Q: The target is a peptidoglycan binding-like domain-containing protein from Cyanobacteriota.

Target sequence: MQLAERIGTQETISLEKLQNDSKLARELQQKLIDLGLLDPLADGKFGRFSTQALKDFQLLMKIEEEGLGKATIQALIEVKEVIPLQLSDNLASRIIKYMQSKNKNYFVARGKQRYNIIYIEGANADGVPNADKLNEWNDRRIVIEIAMGTPQIVGNWLATTEPGHYYTVNPMNPKGAARIAFGQYPAWQVGTHGNSEPHEALVQTGVVKLHRDRNKDGFRTGDPEDIGSHFGINQHWGYDNKLVDKASAGCLVGQTRQGHREFMQIIKQDRRYQLNNKYTFMSTIIAGDDLAKTVPA

Starting binder: MDDSDDYDSPENQAFKAFLFAQWLLLQMHREVRQEISDPEEQRRRLREIADMVRRALADDLAGVDSEAARAEALRQFDAALAELL

Co-folded model of the target and the binder:
Amino acid sequence: MQLAERIGTQETISLEKLQNDSKLARELQQKLIDLGLLDPLADGKFGRFSTQALKDFQLLMKIEEEGLGKATIQALIEVKEVIPLQLSDNLASRIIKYMQSKNKNYFVARGKQRYNIIYIEGANADGVPNADKLNEWNDRRIVIEIAMGTPQIVGNWLATTEPGHYYTVNPMNPKGAARIAFGQYPAWQVGTHGNSEPHEALVQTGVVKLHRDRNKDGFRTGDPEDIGSHFGINQHWGYDNKLVDKASAGCLVGQTRQGHREFMQIIKQDRRYQLNNKYTFMSTIIAGDDLAKTVPA
Amino acid sequence: MDDSDDYDSPENQAFKAFLFAQWLLLQMHREVRQEISDPEEQRRRLREIADMVRRALADDLAGVDSEAARAEALRQFDAALAELL
Repeated sequence: MQLAERIGTQETISLEKLQNDSKLARELQQKLIDLGLLDPLADGKFGRFSTQALKDFQLLMKIEEEGLGKATIQALIEVKEVIPLQLSDNLASRIIKYMQSKNKNYFVARGKQRYNIIYIEGANADGVPNADKLNEWNDRRIVIEIAMGTPQIVGNWLATTEPGHYYTVNPMNPKGAARIAFGQYPAWQVGTHGNSEPHEALVQTGVVKLHRDRNKDGFRTGDPEDIGSHFGINQHWGYDNKLVDKASAGCLVGQTRQGHREFMQIIKQDRRYQLNNKYTFMSTIIAGDDLAKTVPA
Repeated sequence: MDDSDDYDSPENQAFKAFLFAQWLLLQMHREVRQEISDPEEQRRRLREIADMVRRALADDLAGVDSEAARAEALRQFDAALAELL
């Protein structure tokens, strides 16, 4: 490891030098990603997000250095968690345990005003699985913050992760209605959704995987699959509709306008978005049944 | 993923597209290893998924105004896939 090779040197590596050493930048980025302070992947381009993450690390460790000095290098090598996770049996902690389970290994953002967006299919507000009836609001849109060590749900709204009845029988794509596959995707930016009632939303800008049939067997193999960035799977409001119906053609939809305004207000306070309004938000879509099976209450 | 948003060259656009494709490929590789125990079937399934991801990458790259940058991104994807096989 290049960082380990620099233990014992007295030289401070400037931010400018990190911008010109992609191998060292990648190593530093990976350490910050492992701590939850920087989004994956490590790209070797030590810019504003990487600099913010490094300064956040130094602040949390009470290190006063400009750039990569001796104390910072030593701390990066030794520390496995800046603040250890304090997990319990509540819903927020169960979601984080699920995301970090060996078989999922999803990224979990750490730090104040760094938000984790999760959709849970077929679960009530308390995480208990439900019947997941077609055309009904059966899912949760959840935002989790881990400012210190304890995960906190800062938003939990009724939602759907699947198309309503109208688009199930009148699919926009001849191969069938879209349903986003479970997984984690860095695929949304703040933008505008809707023609007749435009509103601020998370607009798909990255690649997602979806299934074209309404087969809810829990397995992705055997169903028609598609992968792309141009599906328009946005995160928007559901117009206060009683039933999903025309509110979603396959989008990730919060039932109410007010709930969606609250959601957008929260995520726009994210320090990554504040640093760059083109920040691509990550979202994780999970099955309520699998959450209950993997991390029982 | 860093703030190369300040300079959106064809090279940076293509590289970002590759990184997102790689990220998805790695996630799906983990899922394949979880869901399938037979190594031969794992390899077949990964190739199916990789073909879909590669097509999505190629579609994203179509908007990049540099043939060299597009070709490099696809080469990087193929190299990343080869490491998994």

A: All structures and binding effects here are predictions, with no binder made or tested.

Q: The binder's Asp2 sits in a loop against the target's Phe49. What does D2I do?

A: It is expected to help, and this variant becomes the current lead. Ile2 only grazes target Asp43 and Phe49, so the benefit may come from removing a negative charge near Asp43.

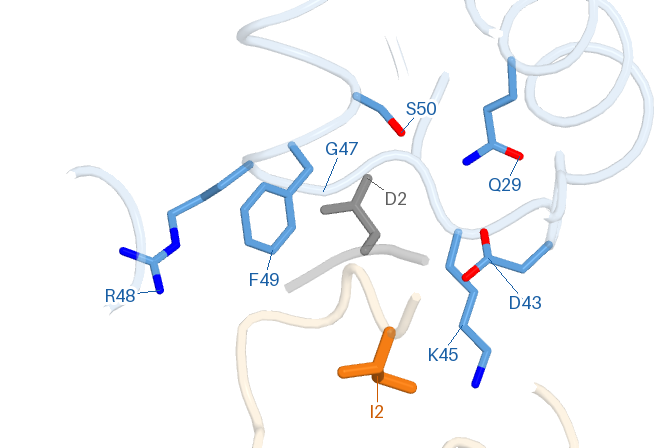
D2I near target Asp43 and Phe49, with the old side chain gray, the new one orange and target residues blue. These views use one predicted model apiece and draw its polar contacts as dashes; the text follows the consensus of the predictions, so the two can differ.

Q: In the binder's first helix, Gln22 rests on target Leu41. What about Q22F?

A: Predicted affinity is about the same, so Gln22 stays. The ring makes only slight contact with Leu41, apparently gaining little from being hydrophobic.

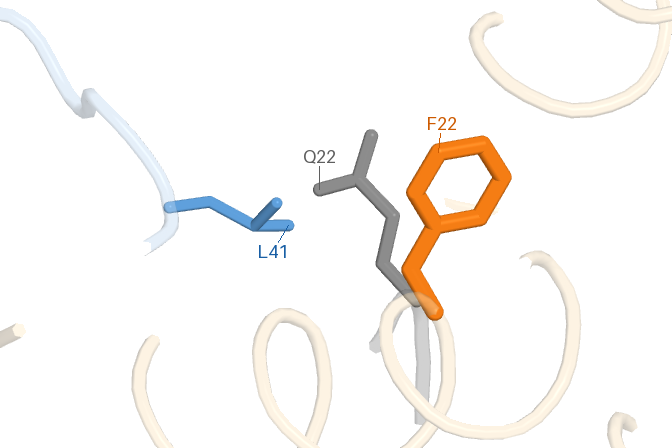
Q22F beside target Leu41.

Q: Along that helix, Phe20 contacts target Pro186 and Thr280, and Met28 meets target Lys209 and Ile227. How does F20M/M28R fare?

A: It scores below the current lead. Met20 keeps only Thr280. Arg28 hydrogen-bonds to target Tyr185 and the Phe182 backbone, but brings positive charge close to Lys209. Repulsion, lost packing or both could be responsible.

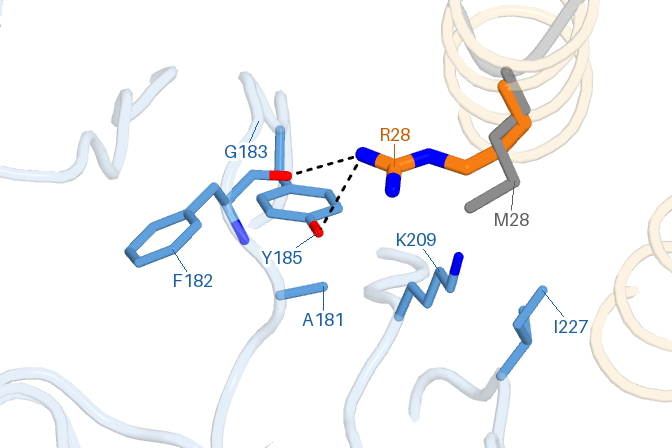
M28R with target Phe182, Tyr185 and Lys209.

Q: Asp59, in the binder's second helix, brushes target His230. What happens with D59H?

A: The prediction hardly moves, and the mutation is not kept. His59 sits more fully against His230, but that contact seems to add little.

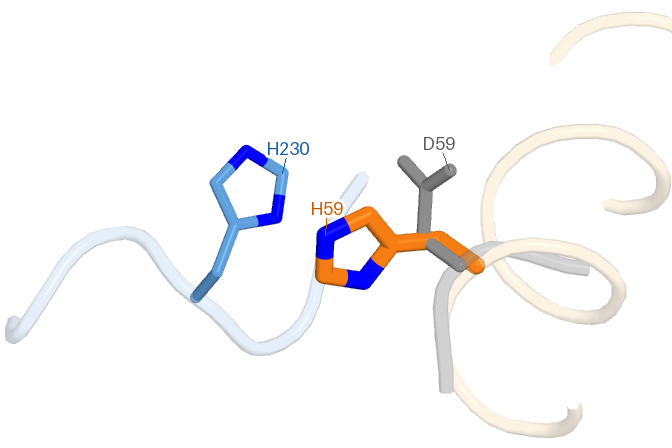
D59H beside target His230.

Q: And V53W, in the same helix, where valine lies against target Ile227?

A: This variant is predicted to bind far worse. Trp53 reaches target Val207 as well as Ile227, but binder Leu24 and Met28 both lose Ile227. The bulky ring probably crowds its neighbors off this hydrophobic patch.

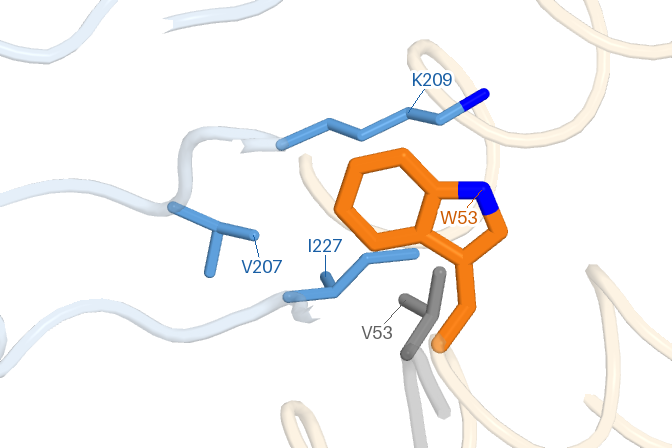
V53W with target Val207, Lys209 and Ile227.

Q: Binder Ile2 grazes target Asp43 and Phe49, while Arg45, in the second helix, forms a salt bridge with target Glu225 near Lys209. What does I2S/R45K do?

A: The pair is expected to reduce affinity. Ser2 hydrogen-bonds to target Asp43 and the Lys45 backbone, while the binder's new Lys45 finds no stable partner. Losing the salt bridge may be the cost, though neither mutation is tried alone.

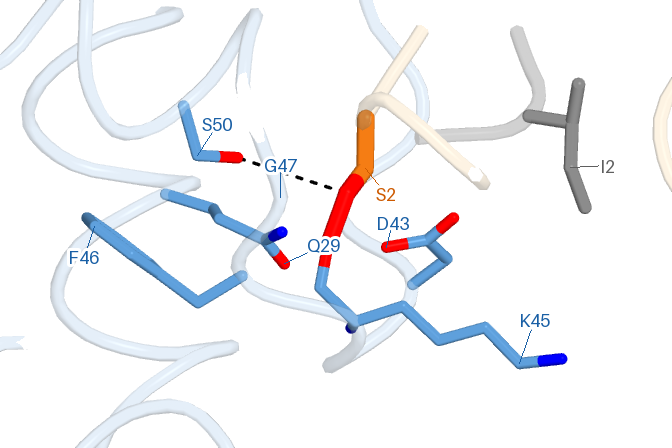
I2S near target Asp43 and Lys45, with the old binder overlaid on the new pose.

Q: In the first helix, Leu19 touches target Asp43 and Leu26 touches target Leu41. How about L19R/L26E?

A: Predicted affinity is lower, so both leucines stay. Arg19 contacts Asp43 and hydrogen-bonds to the target backbone at Leu41 and Ala42, but Glu26 scarcely reaches Leu41. Trading a hydrophobic contact for a charge may outweigh those bonds, although either mutation could be at fault.

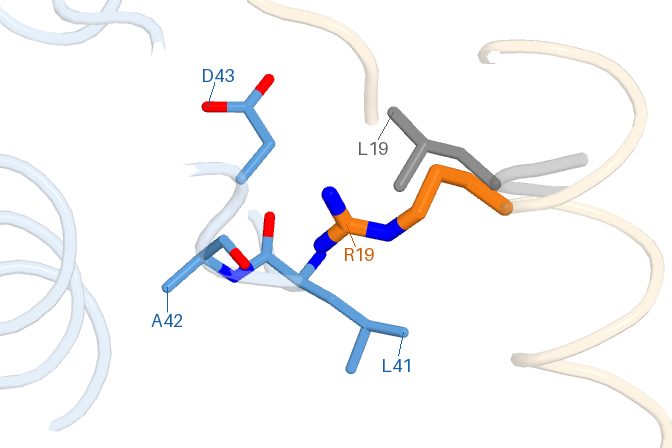
L19R with target Leu41, Ala42 and Asp43.

Q: Further along, the current lead's Arg30 lightly contacts target Lys104 and Asn105. What comes of R30Y?

A: It scores about level, and Arg30 stays. Tyr30 lies along the target loop from Lys102 to Asn105 and hydrogen-bonds to the Lys102 backbone. Meanwhile binder Gln27 loses its hold on target Gln184, and binder Gln34 its bond to Lys102, so gains and losses may cancel.

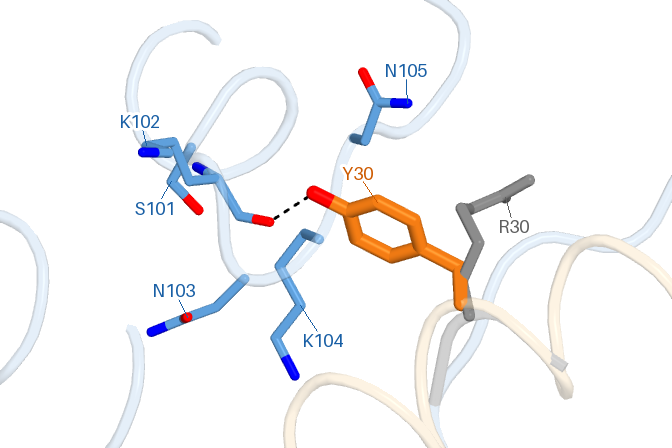
R30Y beside target Lys102, Asn103, Lys104 and Asn105.

Q: Also in the first helix, Phe15 leans on target Asp43 and Lys45, and Met28 on target Lys209 and Ile227. What about F15Q/M28L?

A: This variant is predicted to bind better and becomes the current lead. Gln15 only skims Lys45, and Leu28 does likewise with Lys209 and Ile227, while binder Asp5 gains contact with target Arg48. These contacts do not clearly explain the result, and neither mutation can be credited alone.

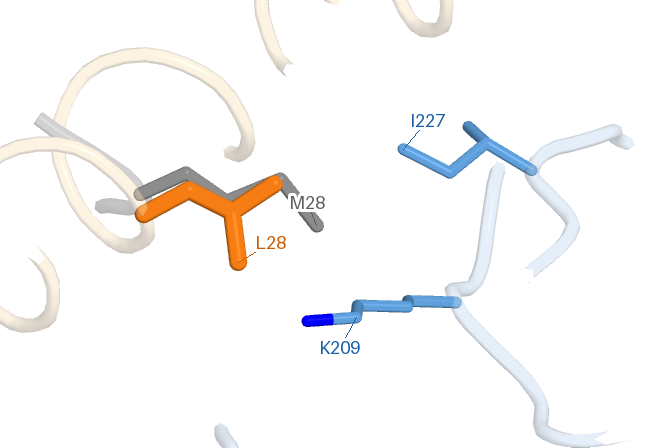
M28L with target Lys209 and Ile227.

Q: Back in the binder's loop, Ile2 still just reaches target Asp43 and Phe49. What does I2A change?

A: Expected affinity is essentially unchanged, and Ile2 stays. Alanine makes the same faint contacts, supporting the idea that losing aspartate matters more here than gaining bulk.

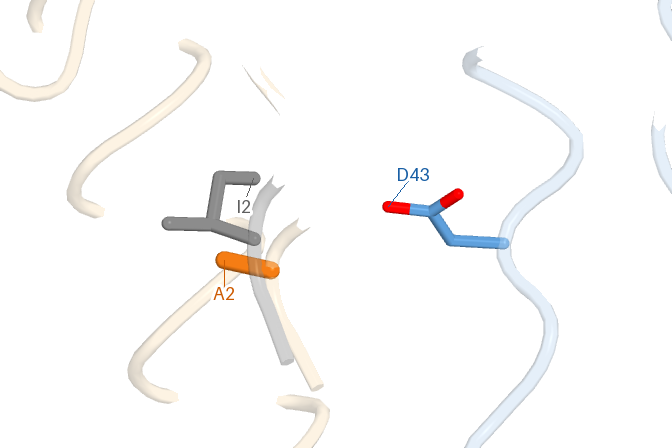
I2A near target Asp43.

Q: In that loop, Asp5 forms a salt bridge with target Arg48, while helical Phe20 meets target Pro186 and Thr280. How does D5E/F20W compare?

A: It is expected to hurt. Glu5 still touches Arg48 but loses the salt bridge. Trp20 keeps both old partners and adds target Thr205 and Gly206. The longer acid may pair poorly, or the larger ring may fit badly; their effects cannot be separated.

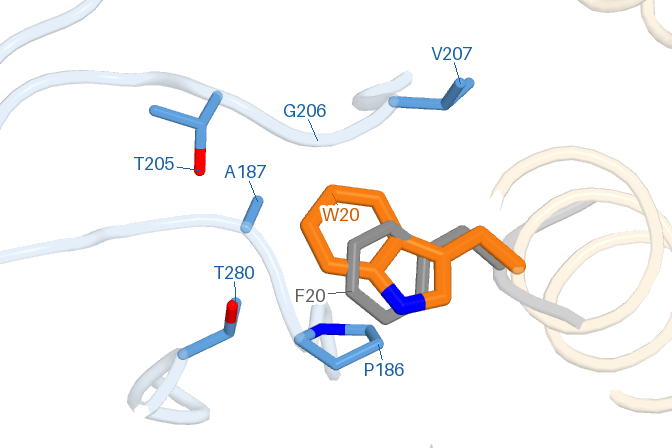
F20W with target Pro186, Thr205, Gly206 and Thr280.

Q: Met52, in the second helix, lies against target Glu225 and Ile227. And M52W?

A: Predicted affinity is much lower. Trp52 has the same partners, so the contacts offer no explanation. Possibly a rigid ring cannot settle where flexible methionine does.

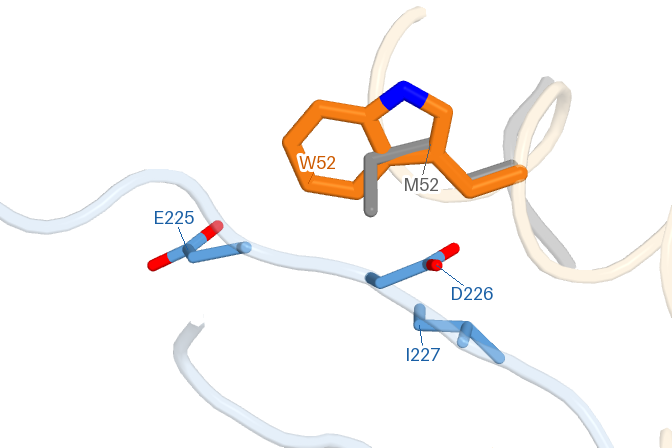
M52W with target Glu225, Asp226 and Ile227.

Q: Asp60, on the same helix, hydrogen-bonds to target Ser229 and His230. What does D60L do?

A: It is predicted to bind about equally well and is not carried forward. Leu60 gives up the hydrogen bonds and rests against target Val207 and Ser229, perhaps an even trade of polar bonding for packing.

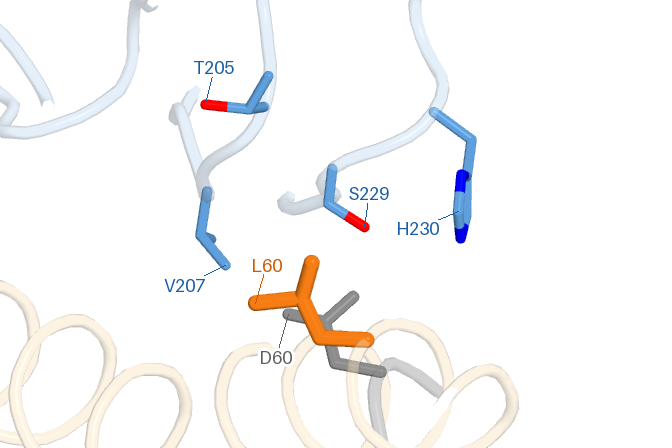
D60L with target Val207, Ser229 and His230.

Q: What about F20Q, replacing the first-helix ring that contacts target Pro186 and Thr280?

A: It is expected to enhance affinity and gives a new lead. Gln20 hydrogen-bonds to the Pro186 backbone, and binder Lys16 gains a hydrogen bond to target Gln189. An amide can donate to a backbone carbonyl as phenylalanine cannot, which may explain the preference.

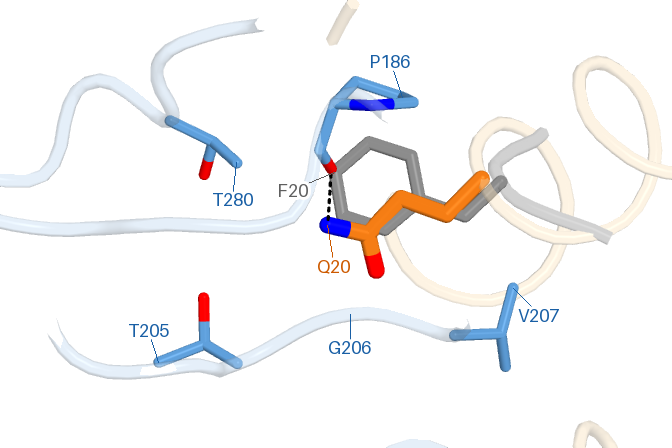
F20Q with target Pro186 and Thr280.

Q: Which design ranks highest overall?

A: The one carrying D2I/F15Q/F20Q/M28L, which is predicted to bind far better than the start, with a confidently modelled interface.

Its sequence: MIDSDDYDSPENQAQKAFLQAQWLLLQLHREVRQEISDPEEQRRRLREIADMVRRALADDLAGVDSEAARAEALRQFDAALAELL

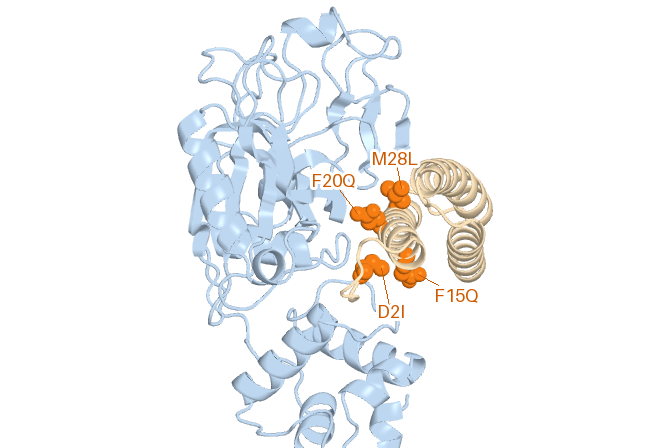
The final complex, with the target pale blue, the binder pale orange and side chains that differ from the start as orange spheres.

Q: What does this target want from a binder?

A: The predictions favor a hydrophobic center with polar edges. Binder Trp23, never varied, sits among target Pro40, Leu41, Phe107, Pro186 and Met282. Binder Leu24, Met52, Val53 and Ala56 gather around target Ile227, where modest nonpolar side chains seem to suit; avoid tryptophan at 52 or 53.

Elsewhere on the binder, they favor glutamine at 20, isoleucine or alanine over aspartate at 2, and Gln15 together with Leu28. Less certainly, since the evidence comes from paired mutations, they favor keeping the Asp5 and Arg45 salt bridges and leucines at 19 and 26, and avoiding arginine at 28, beside target Lys209. Extra contacts alone do not promise higher predicted affinity, especially when neighboring residues lose theirs.